# Notebook: an antibody Fv against a Bacillota protein

The target is a large polyvalent protein associated domain-containing protein from Bacillota.

Target sequence: MLKMLIRMDEKKITEEKTYKLESVYRTLDNLFAKYGLVRMEDASGARVYRDSGNENDFAYFGIITNGLKRQTWFMDNALEWVFYESDDFLDDPNDFDEEDFLKHYREKMAMRA

Starting antibody, heavy chain then light chain: VH: EVQLQESGPSLVKPSQTLSLTCSVTGDKKDTLFQSWIRKFPGNKLEYMGYISYDGGARYHPSLKSRISITRDTSKNQYYLQLNSVTTEDTATYYCARRMKIYWGQGTSVTVSS VL: DIVLTQSPATLSVTPGDSVSLSCRASQSIYDVVHWYQQKSHESPRLLIKYGSYDLSGIPSRFSGSGSGTDFTLSINSVETEDFGMYFCQQGFPGPRTFGGGTKLEIK

Co-folded model of the target and the binder:
Amino acid sequence: MLKMLIRMDEKKITEEKTYKLESVYRTLDNLFAKYGLVRMEDASGARVYRDSGNENDFAYFGIITNGLKRQTWFMDNALEWVFYESDDFLDDPNDFDEEDFLKHYREKMAMRA
Amino acid sequence: EVQLQESGPSLVKPSQTLSLTCSVTGDKKDTLFQSWIRKFPGNKLEYMGYISYDGGARYHPSLKSRISITRDTSKNQYYLQLNSVTTEDTATYYCARRMKIYWGQGTSVTVSS
Amino acid sequence: DIVLTQSPATLSVTPGDSVSLSCRASQSIYDVVHWYQQKSHESPRLLIKYGSYDLSGIPSRFSGSGSGTDFTLSINSVETEDFGMYFCQQGFPGPRTFGGGTKLEIK
């Protein structure tokens, strides 16, 4: 199973008022839905999107990733951005490789400065 | 750790069907997203197709008339059949999972009279 | 089908050299290119995904760059274990395809 977890900094977004919190999450939901990626319920309240078992889903997560890393509304206001990869379709938290995309792409941005 | 091992004949005559098995061992917990890739003598790689978590298979358009990818979940085995082989099908055949991260060791197949 | 053109076909270097391997796509692939290494008698190993994402367990001397249709795998200070074949791969649009490969060999 492939999963992407996103949590926006809701307090920061609400206090700064540059963006509407509902619109930010709607933009994310629409983006993943465009590629047929399935929104899951998560106990933490984070947005979680999983693969649909389509051959292109690994590439769709890549297209979304390469888009989001360039968006200031996302990169300045994200709190968590994690990609999870497992060997099968089981949603077993002990069987996922975790990749902290937020840390990775923020470090890449800092290196260019 | 999940391990993949390809097995089958090393020599197949033209016009026959090539049949290969991918055996899965280790800490596998459910059905895999499993792919078949081949490497030709000139070091060229071709993605052949995959079987998804739900048992649905998809094939590269150039092969779809003569390829079949199936599985037996009770044996943890995944199968490739390639009908009507020619010398152009001489290659090393790999099974892979999670699309790109884990490849088997490969099995060399020669198509010759 | 998307054609990935890798150049050069063979690259002869001395350990310690820094090198760049090119992959050119026949059309836009949304920067979703993956790089594999295959050493002699080994299975292919994923080095870089999504153009530039560095994978855990891969030496930091490997890096990916590029955008649009032109992509590069860079190896900073080649080591003796780096000799082998390098392939780029794309998965969208259309069927998955690989580049023709670049052979990295000792001079």
């Amino acid at each position: 199973m492939l999963k992407m977890l996103i949590r926006m900094d809701e307090k920061k977004i609400t206090e700064e008022k540059t963006y509407k919190l509902e619109s930010v999450y709607r933009t994310l939901d629409n983006l993943f839905a465009k590629y047929g990626l399935v929104r899951m319920e998560d106990a933490s309240g984070a947005r979680v999107y999983r693969d649909s078992g389509n051959e292109n889903d690994f590439a769709y997560f890549g297209i979304i990733t390469n888009g989001l890393k360039r968006q200031t509304w996302f990169m300045d206001n994200a709190l968590e951005w994690v990609f999870y990869e497992s060997d099968d379709f089981l949603d077993d938290p002990n069987d996922f490789d975790e990749e902290d995309f937020l840390k990775h792409y923020r470090e890449k941005m800092a290196m260019r400065a | 750790e999940v391990q993949l091992q390809e097995s089958g004949p090393s020599l197949v005559k033209p016009s026959q069907t090539l049949s290969l098995t991918c055996s899965v061992t280790g800490d596998k917990k459910d059905t895999l997203f499993q792919s078949w890739i081949r490497k030709f003598p000139g070091n060229k790689l071709e993605y052949m197709g995959y079987i998804s978590y739900d048992g649905g298979a998809r094939y590269h358009p150039s092969l779809k008339s003569r390829i079949s990818i199936t599985r037996d979940t009770s044996k943890n085995q995944y199968y490739l059949q390639l009908n009507s082989v020619t010398t152009e099908d001489t290659a090393t055949y790999y099974c892979a999972r999670r699309m790109k991260i884990y490849w088997g060791q490969g099995t060399s197949v020669t198509v010759s009279s | 089908d998307i054609v990935l053109t890798q150049s050069p076909a063979t690259l002869s270097v001395t350990p310690g050299d820094s090198v760049s391997l090119s992959c050119r796509a026949s059309q836009s692939i949304y920067d979703v290119v993956h790089w594999y290494q295959q050493k002699s008698h080994e299975s292919p190993r994923l080095l870089i995904k999504y153009g530039s994402y560095d994978l855990s367990g891969i030496p930091s001397r490997f890096s990916g760059s590029g955008s649009g249709t032109d992509f590069t795998l860079s190896i900073n200070s080649v080591e003796t274990e780096d000799f082998g074949m390098y392939f780029c791969q794309q998965g969208f649009p259309g069927p998955r395809t690989f580049g023709g490969g670049t052979k990295l060999e000792i001079k």

Structures and binding effects alike are computational predictions here, not laboratory measurements; residues are numbered sequentially along each chain.

## Light-chain CDR-L1

The first edit is light-chain Tyr30Asp, made on the starting antibody. Engagement of the target by this variant is predicted to persist essentially unchanged, so the parent stays as it is. Tyr30 lies against target Ile63, and its backbone hydrogen-bonds to target Asn66. Asp30 keeps both contacts. The shared backbone bond probably explains why losing the aromatic ring costs so little.

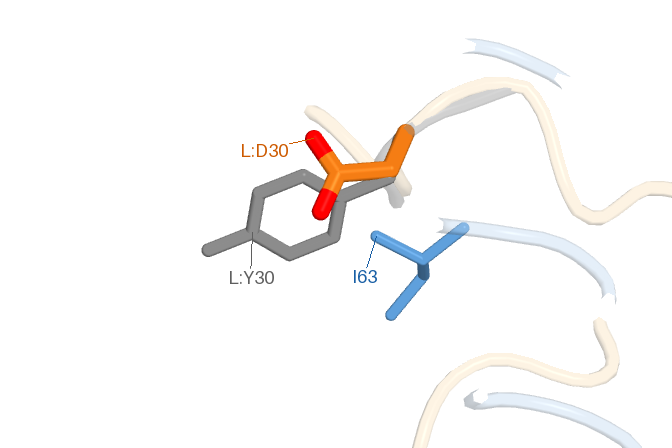
Light-chain Tyr30Asp beside target Ile63, with the old side chain in gray, the new one in orange and the target in blue. The close-ups each come from a single predicted structure, whose polar contacts are dashed; only those that persist from model to model count as bonds in the text.

## Light-chain CDR-L2

The next design pairs light-chain Ser52Asp + Leu55Met. With these edits, the binder is predicted to bind the target more tightly, and the pair becomes the new parent. Ser52 offers only a backbone hydrogen bond to target Lys108. Asp52 keeps that bond and adds a salt bridge to Lys69, a hydrogen bond to Tyr105 and a backbone bond to His104. An acid plausibly suits this basic patch. Residue 55 stays at the fringe near target Glu99 either way, but the two edits are not separated.

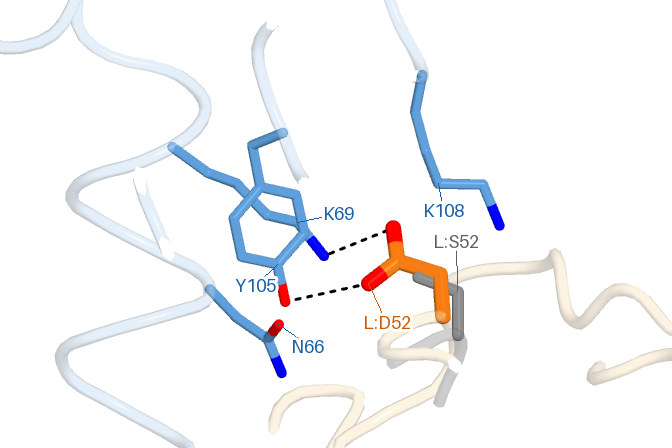
Light-chain Ser52Asp with target Asn66, Lys69, Tyr105 and Lys108.

Light-chain Asp52Ser + Gly91Ile follows, undoing the new acid and adding bulk in CDR-L3. For binding to the target, the pair is computed to be neutral, and the parent is kept. Ser52 holds only a hydrogen bond to target Lys69, while Ile91 gains contact with Phe58 and Ala59. The new greasy contact may offset the lost charge pairing, though the design cannot show whether either edit matters alone.

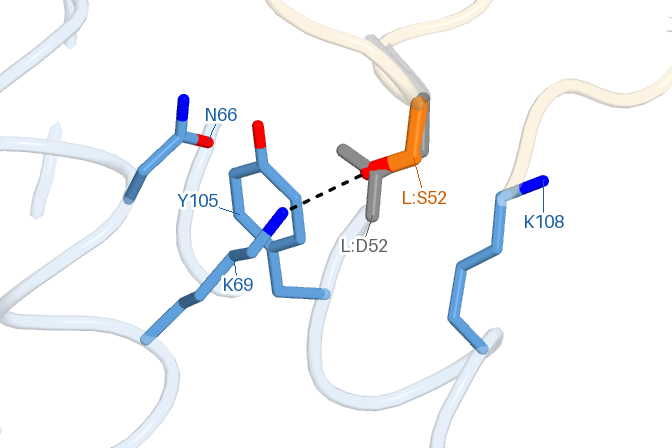
Light-chain Asp52Ser with target Asn66, Lys69, Tyr105 and Lys108.

## Heavy-chain CDR-H1 with CDR-L2

This design joins heavy-chain Lys29Glu + light-chain Asp52Pro. Its engagement with the target is predicted to fade drastically, and the parent is kept. In the parent, Lys29 sits among target Asp88, Leu90, Asp92 and Asp95, with salt bridges to Asp92 and Asp95, while Asp52 pairs with Lys69. The model places neither replacement reliably, so there are no new contacts to read. Reversing the charge at 29 would set acid against acid, a likely problem, but the two edits cannot be told apart.

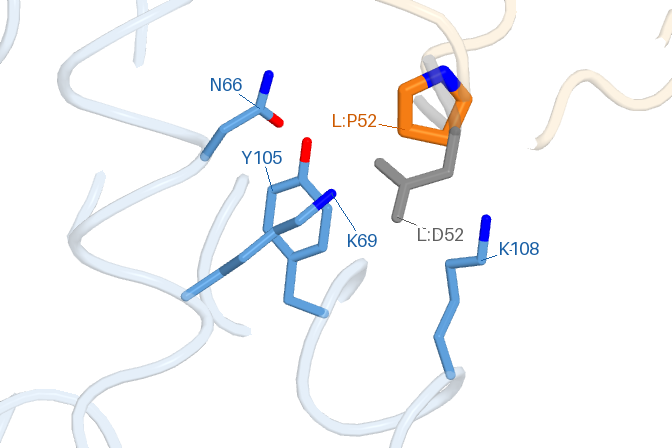
Light-chain Asp52Pro with target Asn66, Lys69, Tyr105 and Lys108.

## CDR-H1, CDR-H3 and CDR-L1 together

Three edits come next: heavy-chain Thr31Lys + Met99His + light-chain Tyr30Asp. Engagement of the target by this variant is predicted to intensify, and all three are carried forward. Met99 has no steady partner in the parent; His99 rests against target Leu2 and Phe58. Lys31, like Thr31, stays at the edge of the contact, near Asp88. Asp30 again keeps Ile63 and the backbone bond to Asn66. Heavy-chain Arg58 also gains a salt bridge to target Glu55. Since light-chain Tyr30Asp was neutral alone on the earlier parent, the gain may lie more with the heavy-chain edits, but nothing here isolates them.

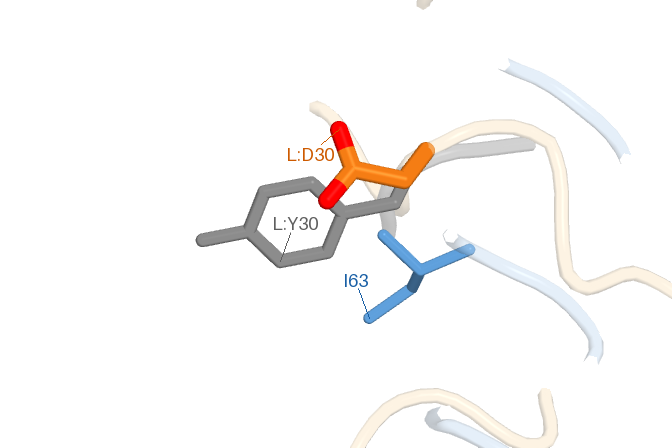
Light-chain Tyr30Asp beside target Ile63.

## CDR-H1, the acidic face

Heavy-chain Asp30Gly is tried alone. With it, the binder is predicted to bind the target more tightly, and the edit is carried forward. Asp30 hovers near target Asp88 without a firm contact, and Gly30 has none at all. The likely benefit is the removal of a negative charge from an acidic stretch of the target. Nearby, Lys28 now reaches Asp95 and Phe33 rests on Asn54 and Glu55, while Lys29 gives up its contacts with Asp88 and Asp95.

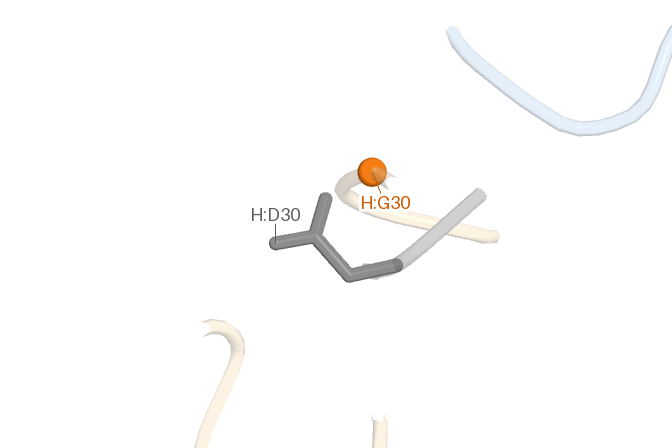
Heavy-chain Asp30Gly, with no target residue close enough to be drawn.

## Light-chain CDR-L3

Light-chain Arg96Glu reverses a charge. For binding to the target, it is predicted to be neutral, and the parent is kept. Arg96 makes a salt bridge to target Glu55 and hydrogen bonds to Asn56 and the Glu55 backbone. Glu96 loses these and sits beside Glu55 with a matching charge, though it still touches that residue. On contacts alone a loss would be expected, so they do not explain this result.

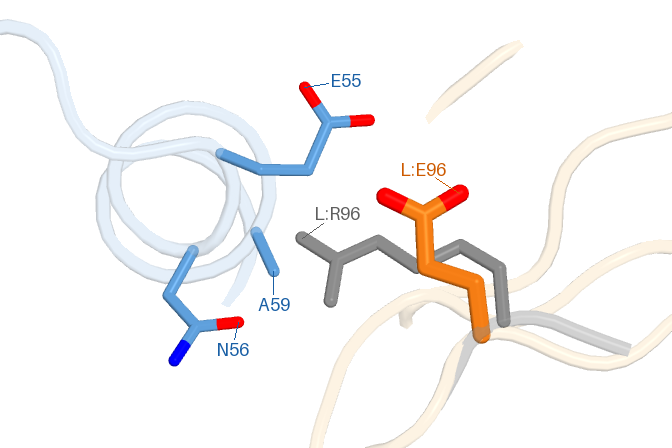
Light-chain Arg96Glu with target Glu55, Asn56 and Ala59.

## CDR-L2 and CDR-L3, the aromatic contacts

Light-chain Tyr50Ile + Phe92Thr removes two aromatic rings. This variant's engagement with the target is predicted to fade, and the parent is kept. Tyr50 lies against target Phe58, Phe61, Gly62 and Phe101 and hydrogen-bonds to the Phe58 backbone; Ile50 keeps none of this and touches only Thr65. Phe92 covers Ile63, whereas Thr92 makes only a marginal approach to Ala59. Losing aromatic surface over a greasy patch probably hurts, though the share of each edit is unknown.

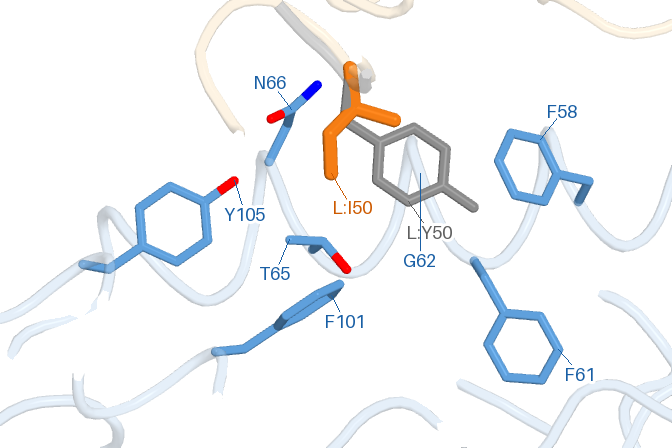
Light-chain Tyr50Ile with target Phe58, Phe61, Gly62, Thr65, Asn66, Phe101 and Tyr105.

## Heavy-chain CDR-H2

Heavy-chain Tyr53Lys is a single edit. Engagement of the target by this variant is predicted to wane, and the parent is kept. Tyr53 hydrogen-bonds to target Asp51 and the Met1 backbone, and lies against Asp51, Gly53, Asp88 and Phe89. Lys53 retains only Phe89 and forms no salt bridge, despite the acids nearby. A side chain that is both aromatic and polar seems to suit this spot better than charge alone.

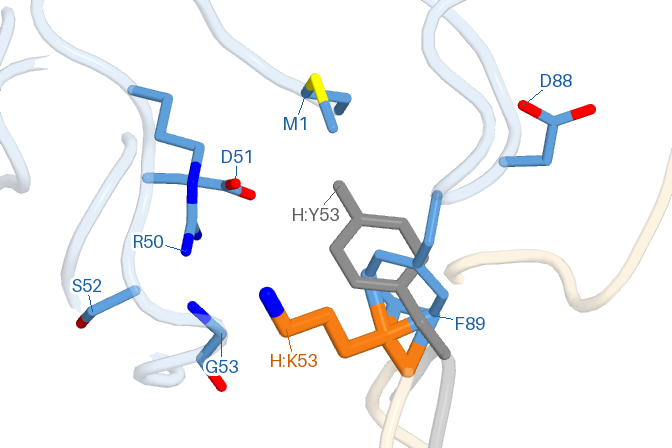
Heavy-chain Tyr53Lys with target Met1, Arg50, Asp51, Ser52, Gly53, Asp88 and Phe89.

## Back to CDR-H1

This design combines heavy-chain Lys28Ser + Lys31Gly + light-chain Val33Leu. With these edits, the binder is predicted to bind the target less tightly, and the parent is kept. Lys28 rests against target Asp95, but Ser28 has no steady contact. Lys31 lies at the edge of Asp87, Asp88 and Phe89; Gly31 stays near Asp87 only. Light-chain residue 33 touches nothing on the target in either form. Removing two positive charges from an acidic surface is a plausible cause, but the three edits are not separated.

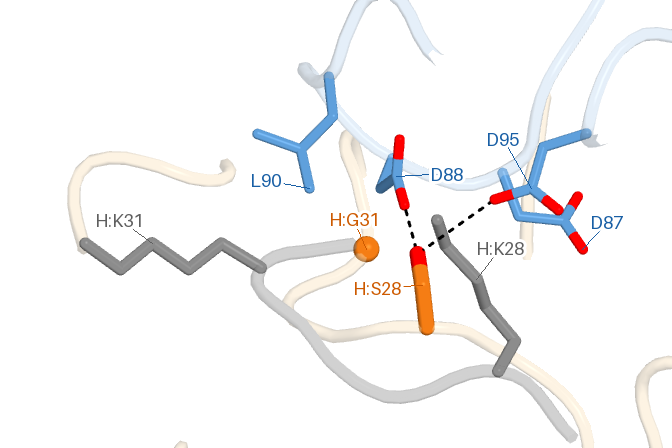
Heavy-chain Lys28Ser and Lys31Gly with target Asp87, Asp88, Leu90 and Asp95.

## Heavy-chain CDR-H3

Heavy-chain Arg97Lys swaps one basic residue for another. For binding to the target, it is computed to be neutral, and the parent is kept. Arg97 touches target Asp87 and forms a salt bridge with it, and Lys97 does the same. Keeping the positive charge is probably enough here.

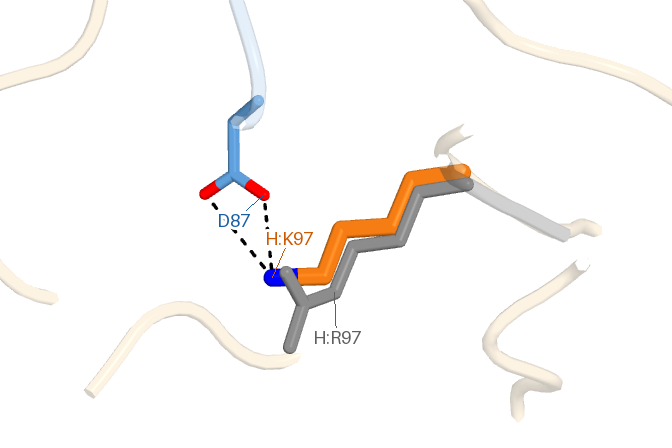
Heavy-chain Arg97Lys beside target Asp87.

## CDR-H1, Leu32 and Phe33

Heavy-chain Leu32Thr makes a greasy residue polar. The variant's engagement with the target is predicted to remain steady, and the parent is kept. Both Leu32 and Thr32 rest against target Asp87. With an acid as its only neighbor, this position probably has little need for a greasy side chain.

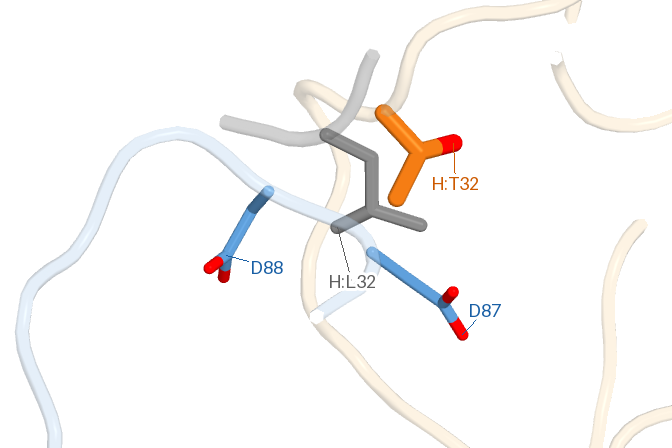
Heavy-chain Leu32Thr with target Asp87 and Asp88.

Heavy-chain Leu32Ala + Phe33Asp + light-chain Met55Ser are then made together. Engagement of the target by this variant is predicted to wane, and the parent is kept. Ala32 still meets target Asp87, and light-chain residue 55 is marginal in both forms. The larger change is at 33: Phe33 covers Gly53, Asn54 and Glu55 and shares a backbone bond with Asp87, while Asp33 only skims Asp87. Placing an acid among acids and losing the ring is the likeliest reason, though the edits were not tested apart.

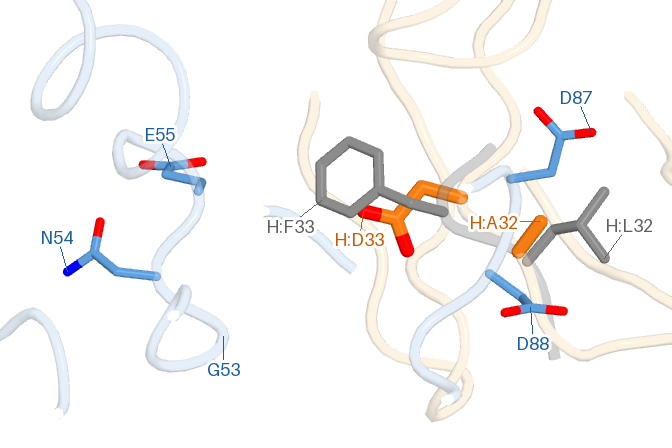
Heavy-chain Leu32Ala and Phe33Asp with target Gly53, Asn54, Glu55, Asp87 and Asp88.

## CDR-H3 with CDR-L3

The next design carries heavy-chain Arg98Trp + light-chain Pro93Tyr + Arg96Lys. With these edits, the binder is predicted to bind the target less tightly, and the parent is kept. Arg98 forms salt bridges with target Asp87 and Asp97 and hydrogen-bonds to the backbones of Glu85 and Asp95; Trp98 instead lies against Phe58. Pro93 loses Ala59, Tyr60 and Ile63 when it becomes Tyr, and Lys96 finds no steady partner. Losing the charge of Arg98 in an acidic pocket is a reasonable suspect, but blame cannot be assigned among the three.

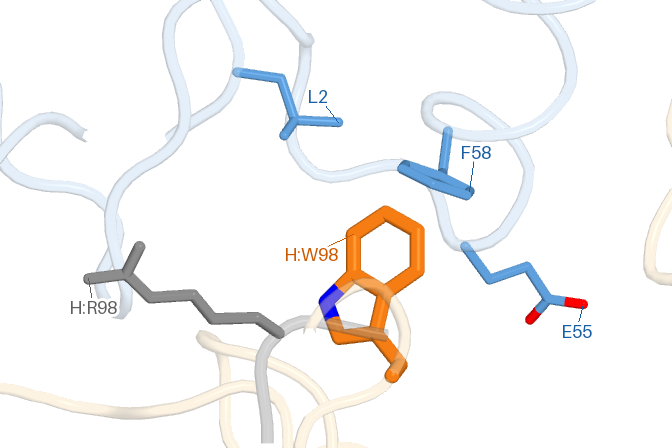
Heavy-chain Arg98Trp, the old binder laid onto the new pose, with target Leu2, Glu55 and Phe58.

## CDR-H1, Leu32 and Lys28

Heavy-chain Leu32Ile changes only the shape of a greasy side chain. For binding to the target, it is predicted to be neutral, and the parent is kept. Ile32 rests against target Asp87 just as Leu32 does, so so small a change probably has little to act on.

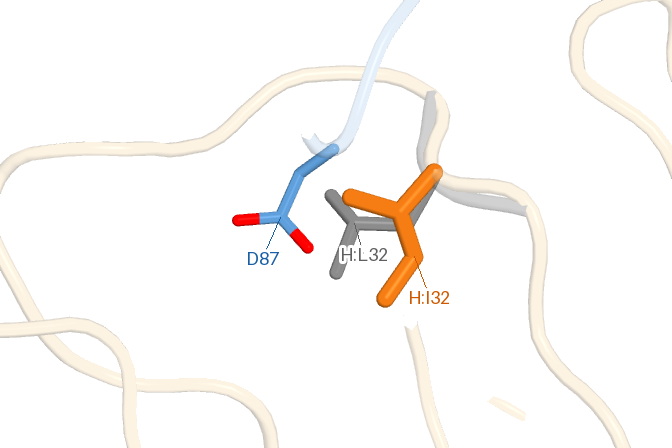
Heavy-chain Leu32Ile beside target Asp87.

Heavy-chain Lys28Arg keeps the positive charge. The variant's engagement with the target is predicted to remain steady, and the parent is kept. Lys28 touches target Asp95; Arg28 forms salt bridges with Asp88 and Asp95. The extra pairing brings no predicted gain, perhaps because Lys already supplies the charge this surface favors.

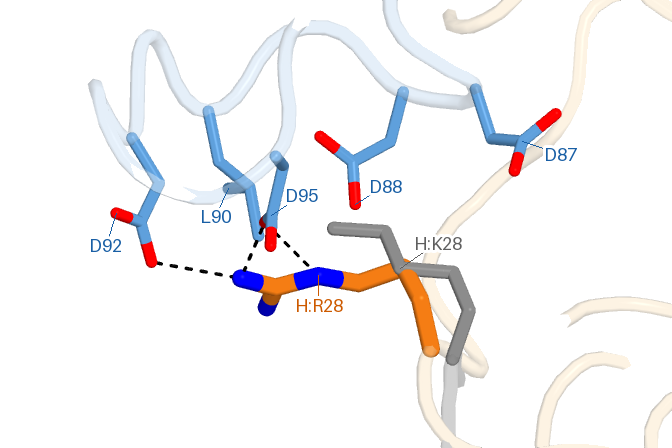
Heavy-chain Lys28Arg with target Asp87, Asp88, Leu90, Asp92 and Asp95.

## The best design

The best design is the parent that gained heavy-chain Asp30Gly. It also carries heavy-chain Thr31Lys and Met99His, and light-chain Tyr30Asp, Ser52Asp and Leu55Met. It is predicted to bind far better than the starting antibody.

Final antibody, heavy chain then light chain: VH: EVQLQESGPSLVKPSQTLSLTCSVTGDKKGKLFQSWIRKFPGNKLEYMGYISYDGGARYHPSLKSRISITRDTSKNQYYLQLNSVTTEDTATYYCARRHKIYWGQGTSVTVSS VL: DIVLTQSPATLSVTPGDSVSLSCRASQSIDDVVHWYQQKSHESPRLLIKYGDYDMSGIPSRFSGSGSGTDFTLSINSVETEDFGMYFCQQGFPGPRTFGGGTKLEIK

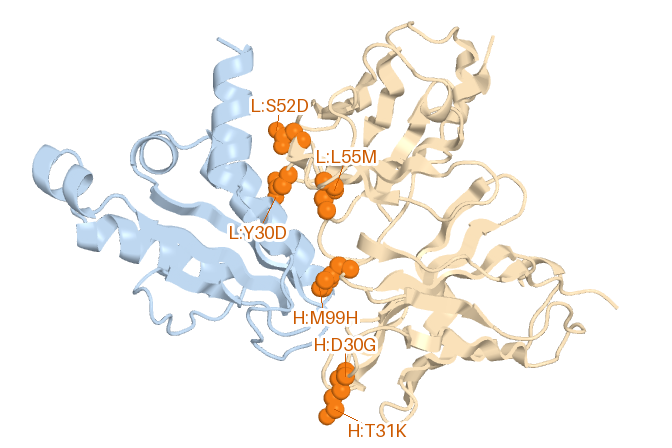
The whole final complex, with the target in pale blue, the binder in pale orange and the side chains that differ from the start as orange spheres.

## What this target wants from a binder

The predictions favor a heavy chain that brings positive charge to the target's acidic stretch, Asp87 to Asp95. Lys or Arg serves equally at 28 and at 97. Arg98 looks valuable too, though it was replaced only alongside other edits. Acid is best avoided here: removing Asp30 alone helps, and the designs with Glu29 or Asp33 both fare worse, each in company.

Aromatic side chains suit the spots where the surface is greasier or mixed. Heavy-chain Tyr53 has the clearest support, since replacing it alone weakens predicted binding. Heavy-chain Phe33 and light-chain Tyr50 and Phe92 probably matter as well, but their losses came in combinations.

On the light chain, Asp52 faces the basic patch of Lys69 and Lys108. It arrived with a gain, yet a design returning it to Ser held steady with Ile91 present, so its own worth is unsettled. Some positions are forgiving: heavy-chain 32 accepts Leu, Ile or Thr, and light-chain 30 accepts Tyr or Asp. Light-chain 96 tolerates even a reversed charge, a reminder that a contact seen in a model is not always one that binding depends on.